# Residue replacements in a nanobody against a PH domain-containing protein

The target is a PH domain-containing protein from Secundilactobacillus odoratitofui.

Target sequence: MQSFDEELDQWLDAIMAVPKFASMTAGAQEQVEIIVTVSAQVLVIGYQKQPKEWTTVLLEDLFFNRFVPMLDVSEKREELFDLLPETLLTWFDVLEKNGQLNQADQLRAWVKQHVTQLTALYDPVADKFYAQLMSAMKTAGVNLTDTSAVSQFTKNYLEQHPDEGQALFTKKQ

Starting nanobody, numbered sequentially along the chain: QVQLVESGGGLVQAGGSLRLSCAASGFLFDILVMYWYRQAPGKEREWVAAIGPVSDSTEYADSVKGRFTISRDNAKNTVYLQMNSLKPEDTAVYYCYVKFGGNYWGQGTQVTVSA

Folding the sequences together gives this model.
Amino acid sequence: MQSFDEELDQWLDAIMAVPKFASMTAGAQEQVEIIVTVSAQVLVIGYQKQPKEWTTVLLEDLFFNRFVPMLDVSEKREELFDLLPETLLTWFDVLEKNGQLNQADQLRAWVKQHVTQLTALYDPVADKFYAQLMSAMKTAGVNLTDTSAVSQFTKNYLEQHPDEGQALFTKKQ
Amino acid sequence: QVQLVESGGGLVQAGGSLRLSCAASGFLFDILVMYWYRQAPGKEREWVAAIGPVSDSTEYADSVKGRFTISRDNAKNTVYLQMNSLKPEDTAVYYCYVKFGGNYWGQGTQVTVSA
């Protein structure tokens, strides 16, 4: 049996052999590697599920609850999320050709149905707001278990940063 | 971290009203921007309304302005969607949603508006 690391390397090699992926810049290929590596770590190591056991229910939990928190701040780039749907479709094609998937058609259909939600996982405005607010509360010594103090600080923060408050709302989707 | 549970959906006649609730369990409810989205069969999920942290800043999709009202009760960790003058085209699964270090969706509640 191959180790997780060996199997991951084989999946990445097969994906990078696909002409459209082989022709990507080195930077784009790095994003593809991050997508596959993080996703495989959650599916195989976190959920302890081999590819034959993968379902659309696992994909929903992975991408909408686990994927973004698993990324480093430097990995949360728009290009990564723009590449996410195509990378998943290609990865599932590789796995199907290897005889490793049982639900390949259902998994690909799920990705196609969720392209907008997958690319919308990129949200630097919200990420920046919460990081800055949490940092400001820490610097001010706000007790995070004191909900009244948190609410008052946050209200004052928004009054002092009205552009950040306006940027939180989005109508694009 | 954050868990979201919607409730209050059901079957209603056109022109009727429903109030949806979303109970959140999370680290710092009061700082969260809370959203409602909906998804009709065969369509992409679409934004409906948003409410700002702590406060009373609200935004609405054009299709629901004047009919829907988003609100929050910070003591109960709950966000609401009051839906009035319902139309058949409002039929969808309604989701609450949070962006906080990640993207968190509730399981959804079905709203069906009959002619």

All structures and outcomes here are computed from models of the interface, not measured.

1. The nanobody mutant Asp30→Gln/Gly52→Leu/Phe100→Tyr/Gly101→Asn is favored by the calculation over the starting design and becomes the template for further replacements. In CDR2, Gly52 only grazes target Phe169, whereas Leu52 rests against target Leu158, Gly165, Leu168 and Phe169. Gln30 trades a hydrogen bond to target Ser151 for packing against that residue and Thr147. Tyr100 stays on target Tyr130, and Asn101 remains peripheral. Filling a hydrophobic patch with leucine plausibly outweighs some packing lost elsewhere, although no replacement is tested alone.

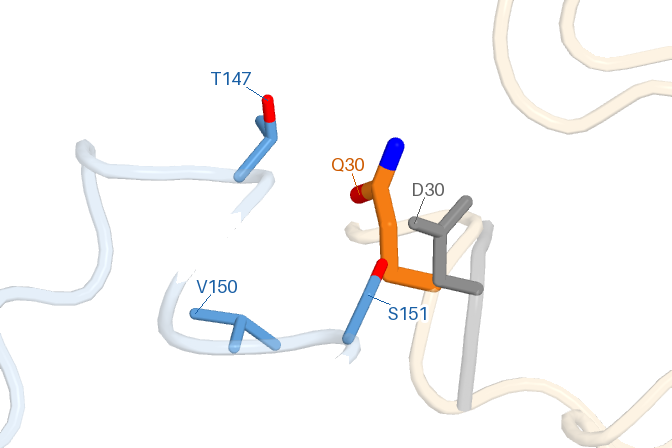
Asp30→Gln beside target Thr147, Val150 and Ser151, with the old side chain in gray, the new one in orange and target residues in blue. Only one of the repeated predictions is pictured each time, with dashes for its possible hydrogen bonds; the text counts only contacts that most of the models share.

2. Leu28→Phe/Leu52→Val comes out far behind the template in the prediction. Phe28 adds target Met134 and Leu144 to the existing contact with Val150, but the shorter Val52 no longer reaches target Gly165 or Leu168. Extra packing in CDR1 apparently cannot compensate for a less complete fit in CDR2, though Phe28 may carry its own cost.

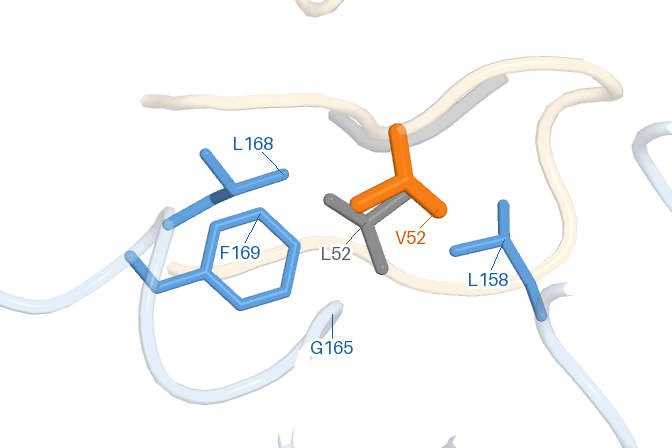
Leu52→Val with target Leu158, Gly165, Leu168 and Phe169.

3. Leu52→Tyr/Tyr97→Ile is strongly disfavored, and the model cannot place the nanobody reliably. In the template, Tyr97 has no consistent target contact, while Leu52 lies against the patch around target Leu168. Tyrosine may be too bulky for that patch, but an indirect effect of Ile97 is also possible.

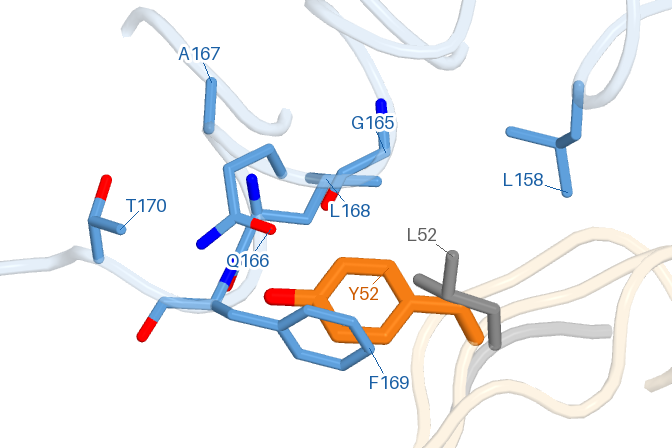
Leu52→Tyr superimposed on the template's pose, near target Leu158, Gly165, Leu168 and Phe169.

4. Val33→Met/Ile51→Pro/Thr58→Gly/Tyr104→Arg is expected to be a much weaker binder, with no dependable bound structure. The template's Val33 makes a backbone hydrogen bond to target Tyr130, and the other replaced residues touch the target only lightly. Proline and glycine could disturb the strands supporting CDR2, or methionine could crowd the interface.

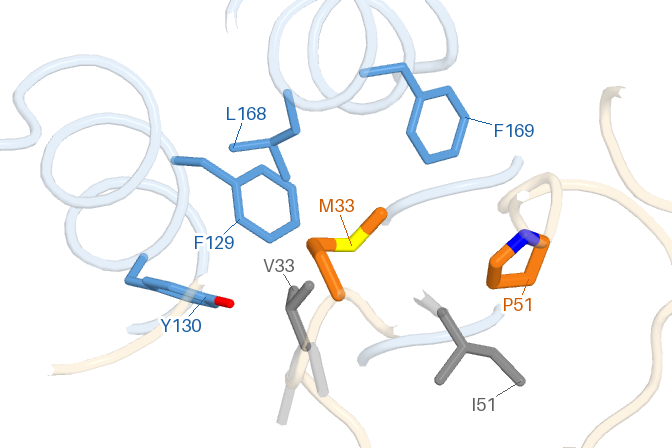
Val33→Met/Ile51→Pro with target Phe129, Tyr130, Leu168 and Phe169.

5. Tyr35→Lys/Tyr97→Trp/Tyr100→Leu/Asn103→Thr is computed to be highly unfavorable. Lys35 gives up the hydrogen bond to the backbone of target Leu168, Leu100 leaves target Tyr130, and Thr103 loses the packing against target Val68 and Leu121. Trp97 finds no steady partner. New contacts elsewhere, including framework contacts with target Gln113 and Gln117, do not appear to offset these losses.

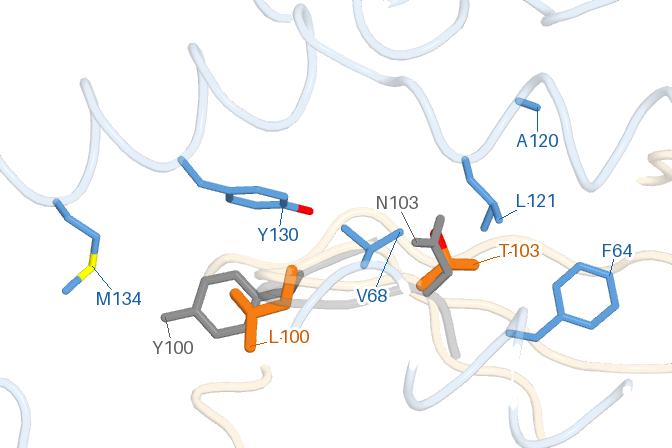
Tyr100→Leu/Asn103→Thr with target Val68, Leu121, Tyr130 and nearby residues.

6. The calculation strongly disfavors Leu28→Ile/Gln30→Arg/Tyr97→Arg/Lys99→Glu and leaves its position on the target uncertain. The template's Lys99 lies against target Asp123 and Ala126 and forms a salt bridge with Asp127. Glutamate would face these acidic residues with a like charge, making repulsion a reasonable explanation, although the accompanying replacements may contribute.

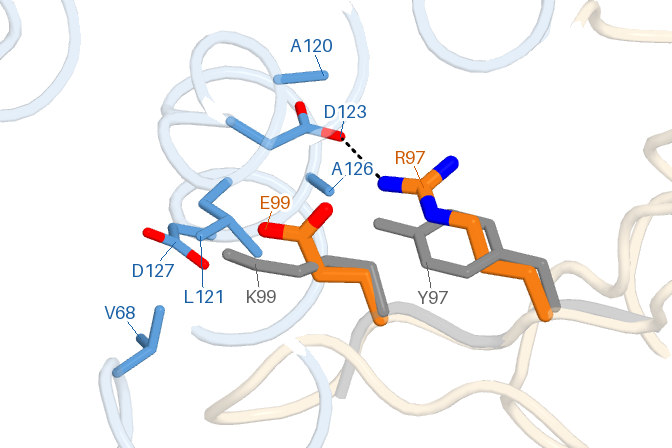
Tyr97→Arg/Lys99→Glu with target Leu121, Asp123, Ala126 and Asp127.

7. Ala50→Tyr/Tyr104→Ser comes out behind in the prediction. Tyr50 keeps the packing against target Phe169 and adds a hydrogen bond to its backbone, while position 104 still only brushes target Phe64 and Asn65. The salt bridge from nanobody Lys99 moves from target Asp127 to Asp123. These contacts do not readily explain the decline.

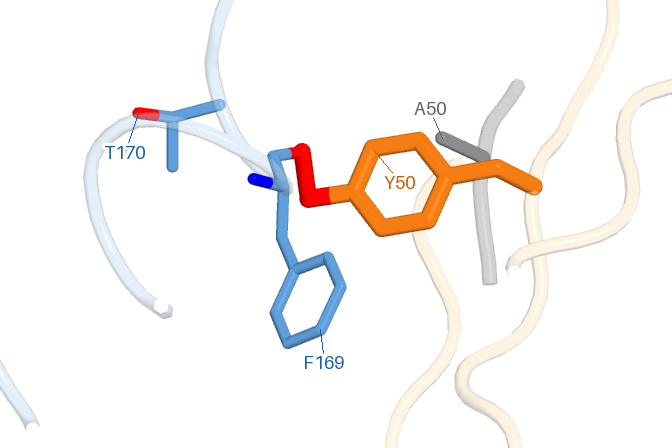
Ala50→Tyr beside target Phe169 and Thr170.

8. Ser57→Ile is computed to be neutral and is not carried forward. Isoleucine packs against target Phe169, which serine scarcely reaches. Nanobody Ala50 and Leu52 already contact that residue, so further coverage may add little.

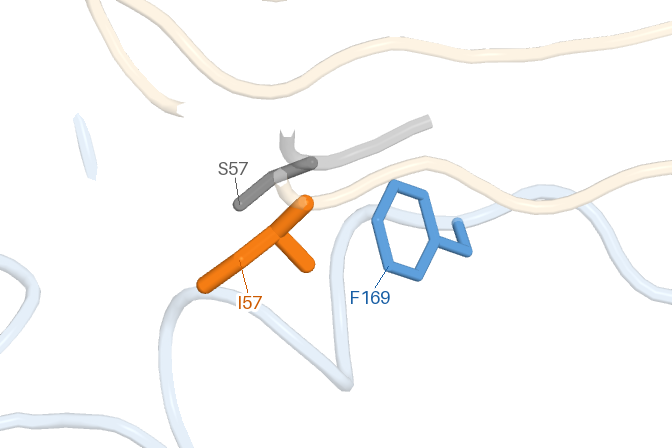
Ser57→Ile beside target Phe169.

9. Tyr35→Ser comes out level with the template, which is retained. The short serine loses the hydrogen bond to the backbone of target Leu168 and gains no lasting contact in return. This suggests that the bond contributes little to predicted binding.

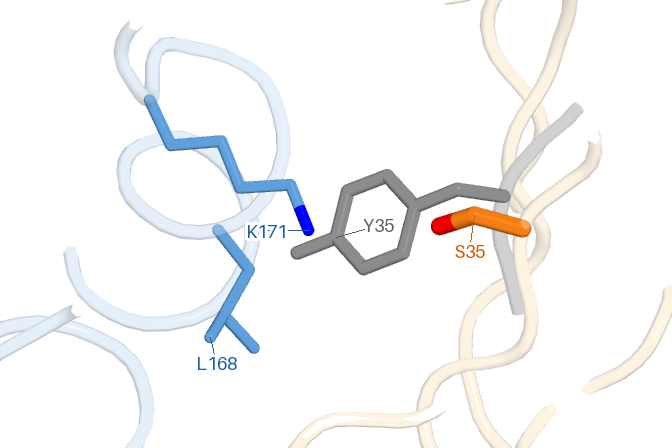
Tyr35→Ser with target Leu168 and Lys171.

10. Tyr35→Asp/Tyr100→Phe is neither favored nor disfavored, so the template stands. Asp35 exchanges the hydrogen bond to target Leu168 for a salt bridge with target Lys172, which nanobody Trp47 now also contacts. Phe100 remains on target Tyr130. The new charge pair may only repay the cost of removing water from the charged groups.

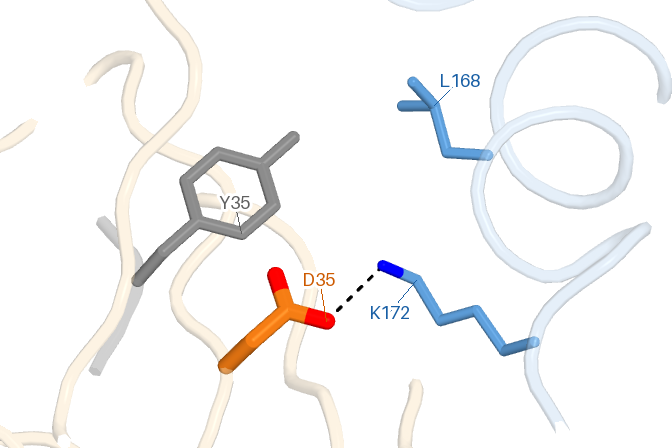
Tyr35→Asp with target Leu168 and Lys172.

11. Tyr100→Phe alone leaves the prediction essentially unchanged and is not adopted. Either ring packs against target Tyr130, so the hydroxyl of nanobody Tyr100 seems dispensable. By inference, Asp35 is also roughly neutral in mutant 10, and the gain in mutant 1 probably arises outside position 100.

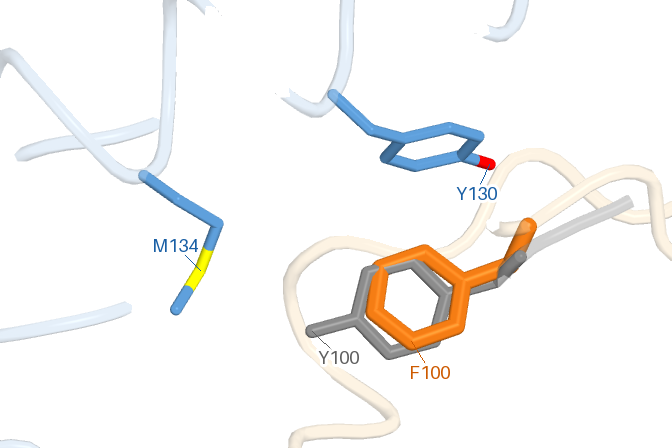
Tyr100→Phe with target Tyr130 and Met134.

12. Ile31→Tyr/Val33→Ala/Gly102→Val/Asn103→Asp falls far behind in the prediction, and no trustworthy complex emerges. In the template, Ile31 packs against target Tyr130 and Leu133, Val33 hydrogen-bonds to Tyr130, and Asn103 meets target Val68 and Leu121. Altered side-chain sizes may spoil the CDR1 fit, while Val102 could restrict CDR3 and Asp103 adds negative charge near an acidic part of the target. These effects cannot be separated.

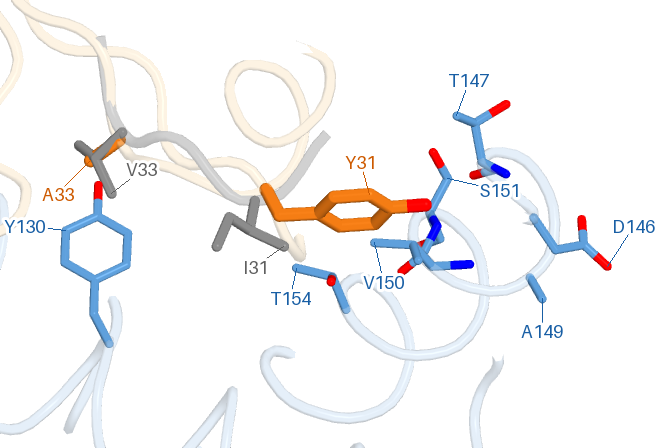
Ile31→Tyr/Val33→Ala superimposed on the template's pose, near target Tyr130, Val150, Ser151 and Thr154.

13. Ile51→Leu is expected to bind about as well as the template and is not kept. Ile51 has only a glancing contact with target Phe169, and Leu51 has none that persists, although nanobody Val54 gains packing against target Leu158. A conservative exchange at a position so little involved with the target plausibly matters little.

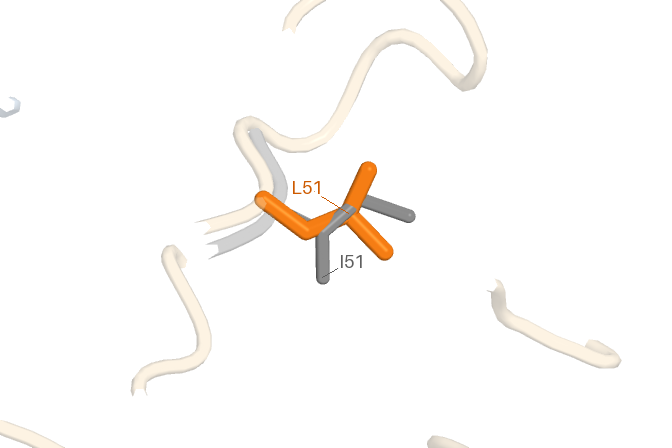
Ile51→Leu, with no target residue close enough to be drawn.

14. Ile31→Val/Leu52→Phe is heavily disfavored by the calculation, which settles on no reliable binding geometry. Valine shortens a side chain that rests on target Tyr130 and Leu133, and phenylalanine enlarges the one facing target Gly165 and its neighbors. Together with mutants 2 and 3, this suggests that leucine has a suitable size and shape at position 52, though each comparison includes a second replacement.

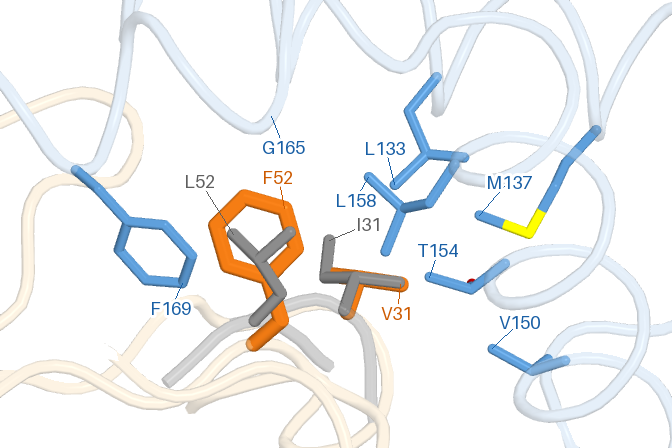
Ile31→Val/Leu52→Phe with target Leu133, Thr154, Leu158, Gly165 and Phe169.

15. Val54→Asp/Lys99→Arg comes out ahead in the prediction and becomes the template. Asp54 keeps the contact with target Lys155 and adds Leu158. Arg99 stays against target Ala126, forms its salt bridge with Asp123 instead of Asp127, and hydrogen-bonds to the backbone of target Leu168 and Thr170. Arginine's broad guanidinium group may help by linking these target segments, and Asp54 may suit the positive charge of Lys155, so neither can take sole credit.

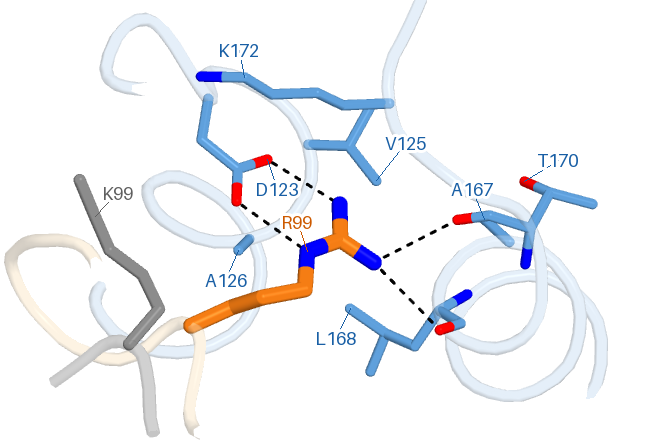
Lys99→Arg with target Asp123, Ala126, Leu168 and Thr170.

16. Asn103→Lys is expected to be a stronger binder than the new template and is carried forward. Lysine preserves the hydrogen bond to the backbone of target Ala120, adds one to the backbone of Gln173, and shifts its packing from target Leu121 to Asp123. Nanobody Arg99 loses its bond to target Leu168. The gain belongs to this single replacement and probably reflects its longer reach and its positive charge near Asp123.

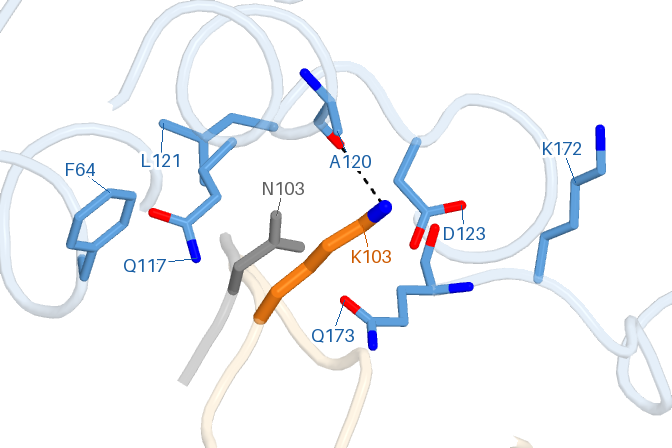
Asn103→Lys with target Ala120, Leu121, Asp123 and Gln173.

Mutant 16 is the best design overall. It carries Asp30→Gln/Gly52→Leu/Val54→Asp/Lys99→Arg/Phe100→Tyr/Gly101→Asn/Asn103→Lys, has a confidently predicted interface, and comes out far ahead of the starting nanobody.

Final sequence: QVQLVESGGGLVQAGGSLRLSCAASGFLFQILVMYWYRQAPGKEREWVAAILPDSDSTEYADSVKGRFTISRDNAKNTVYLQMNSLKPEDTAVYYCYVRYNGKYWGQGTQVTVSA

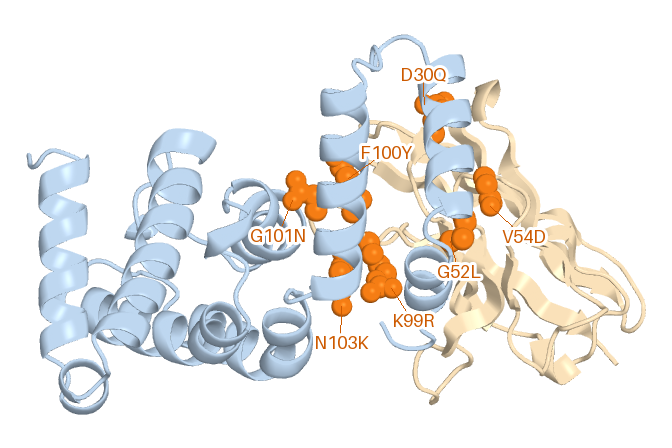
The final complex, with the target in pale blue, the nanobody in pale orange and the side chains that differ from the start as orange spheres.

Against this target, the predictions favor closely fitted hydrophobic packing combined with a positively charged CDR3. Nanobody Leu52 covers the patch formed by target Leu158, Gly165, Leu168 and Phe169, while Ile31, the Val33 backbone and an aromatic ring at position 100, either Phe or Tyr, engage target Tyr130. Long basic side chains at positions 99 and 103 suit target Asp123 and the nearby backbone, with the clearest evidence for Lys103. Gln30 and Asp54 contact the target helix running from Thr147 to Leu158, although their individual contributions are unresolved.

The predictions disfavor mutants with a smaller or aromatic residue at position 52, an acid at 99 or 103, no ring at 100, or altered side chains at 31 and 33, all on evidence from combined replacements. Serine or aspartate at 35, leucine at 51 and isoleucine at 57 are tolerated without computed benefit, even where they add a contact.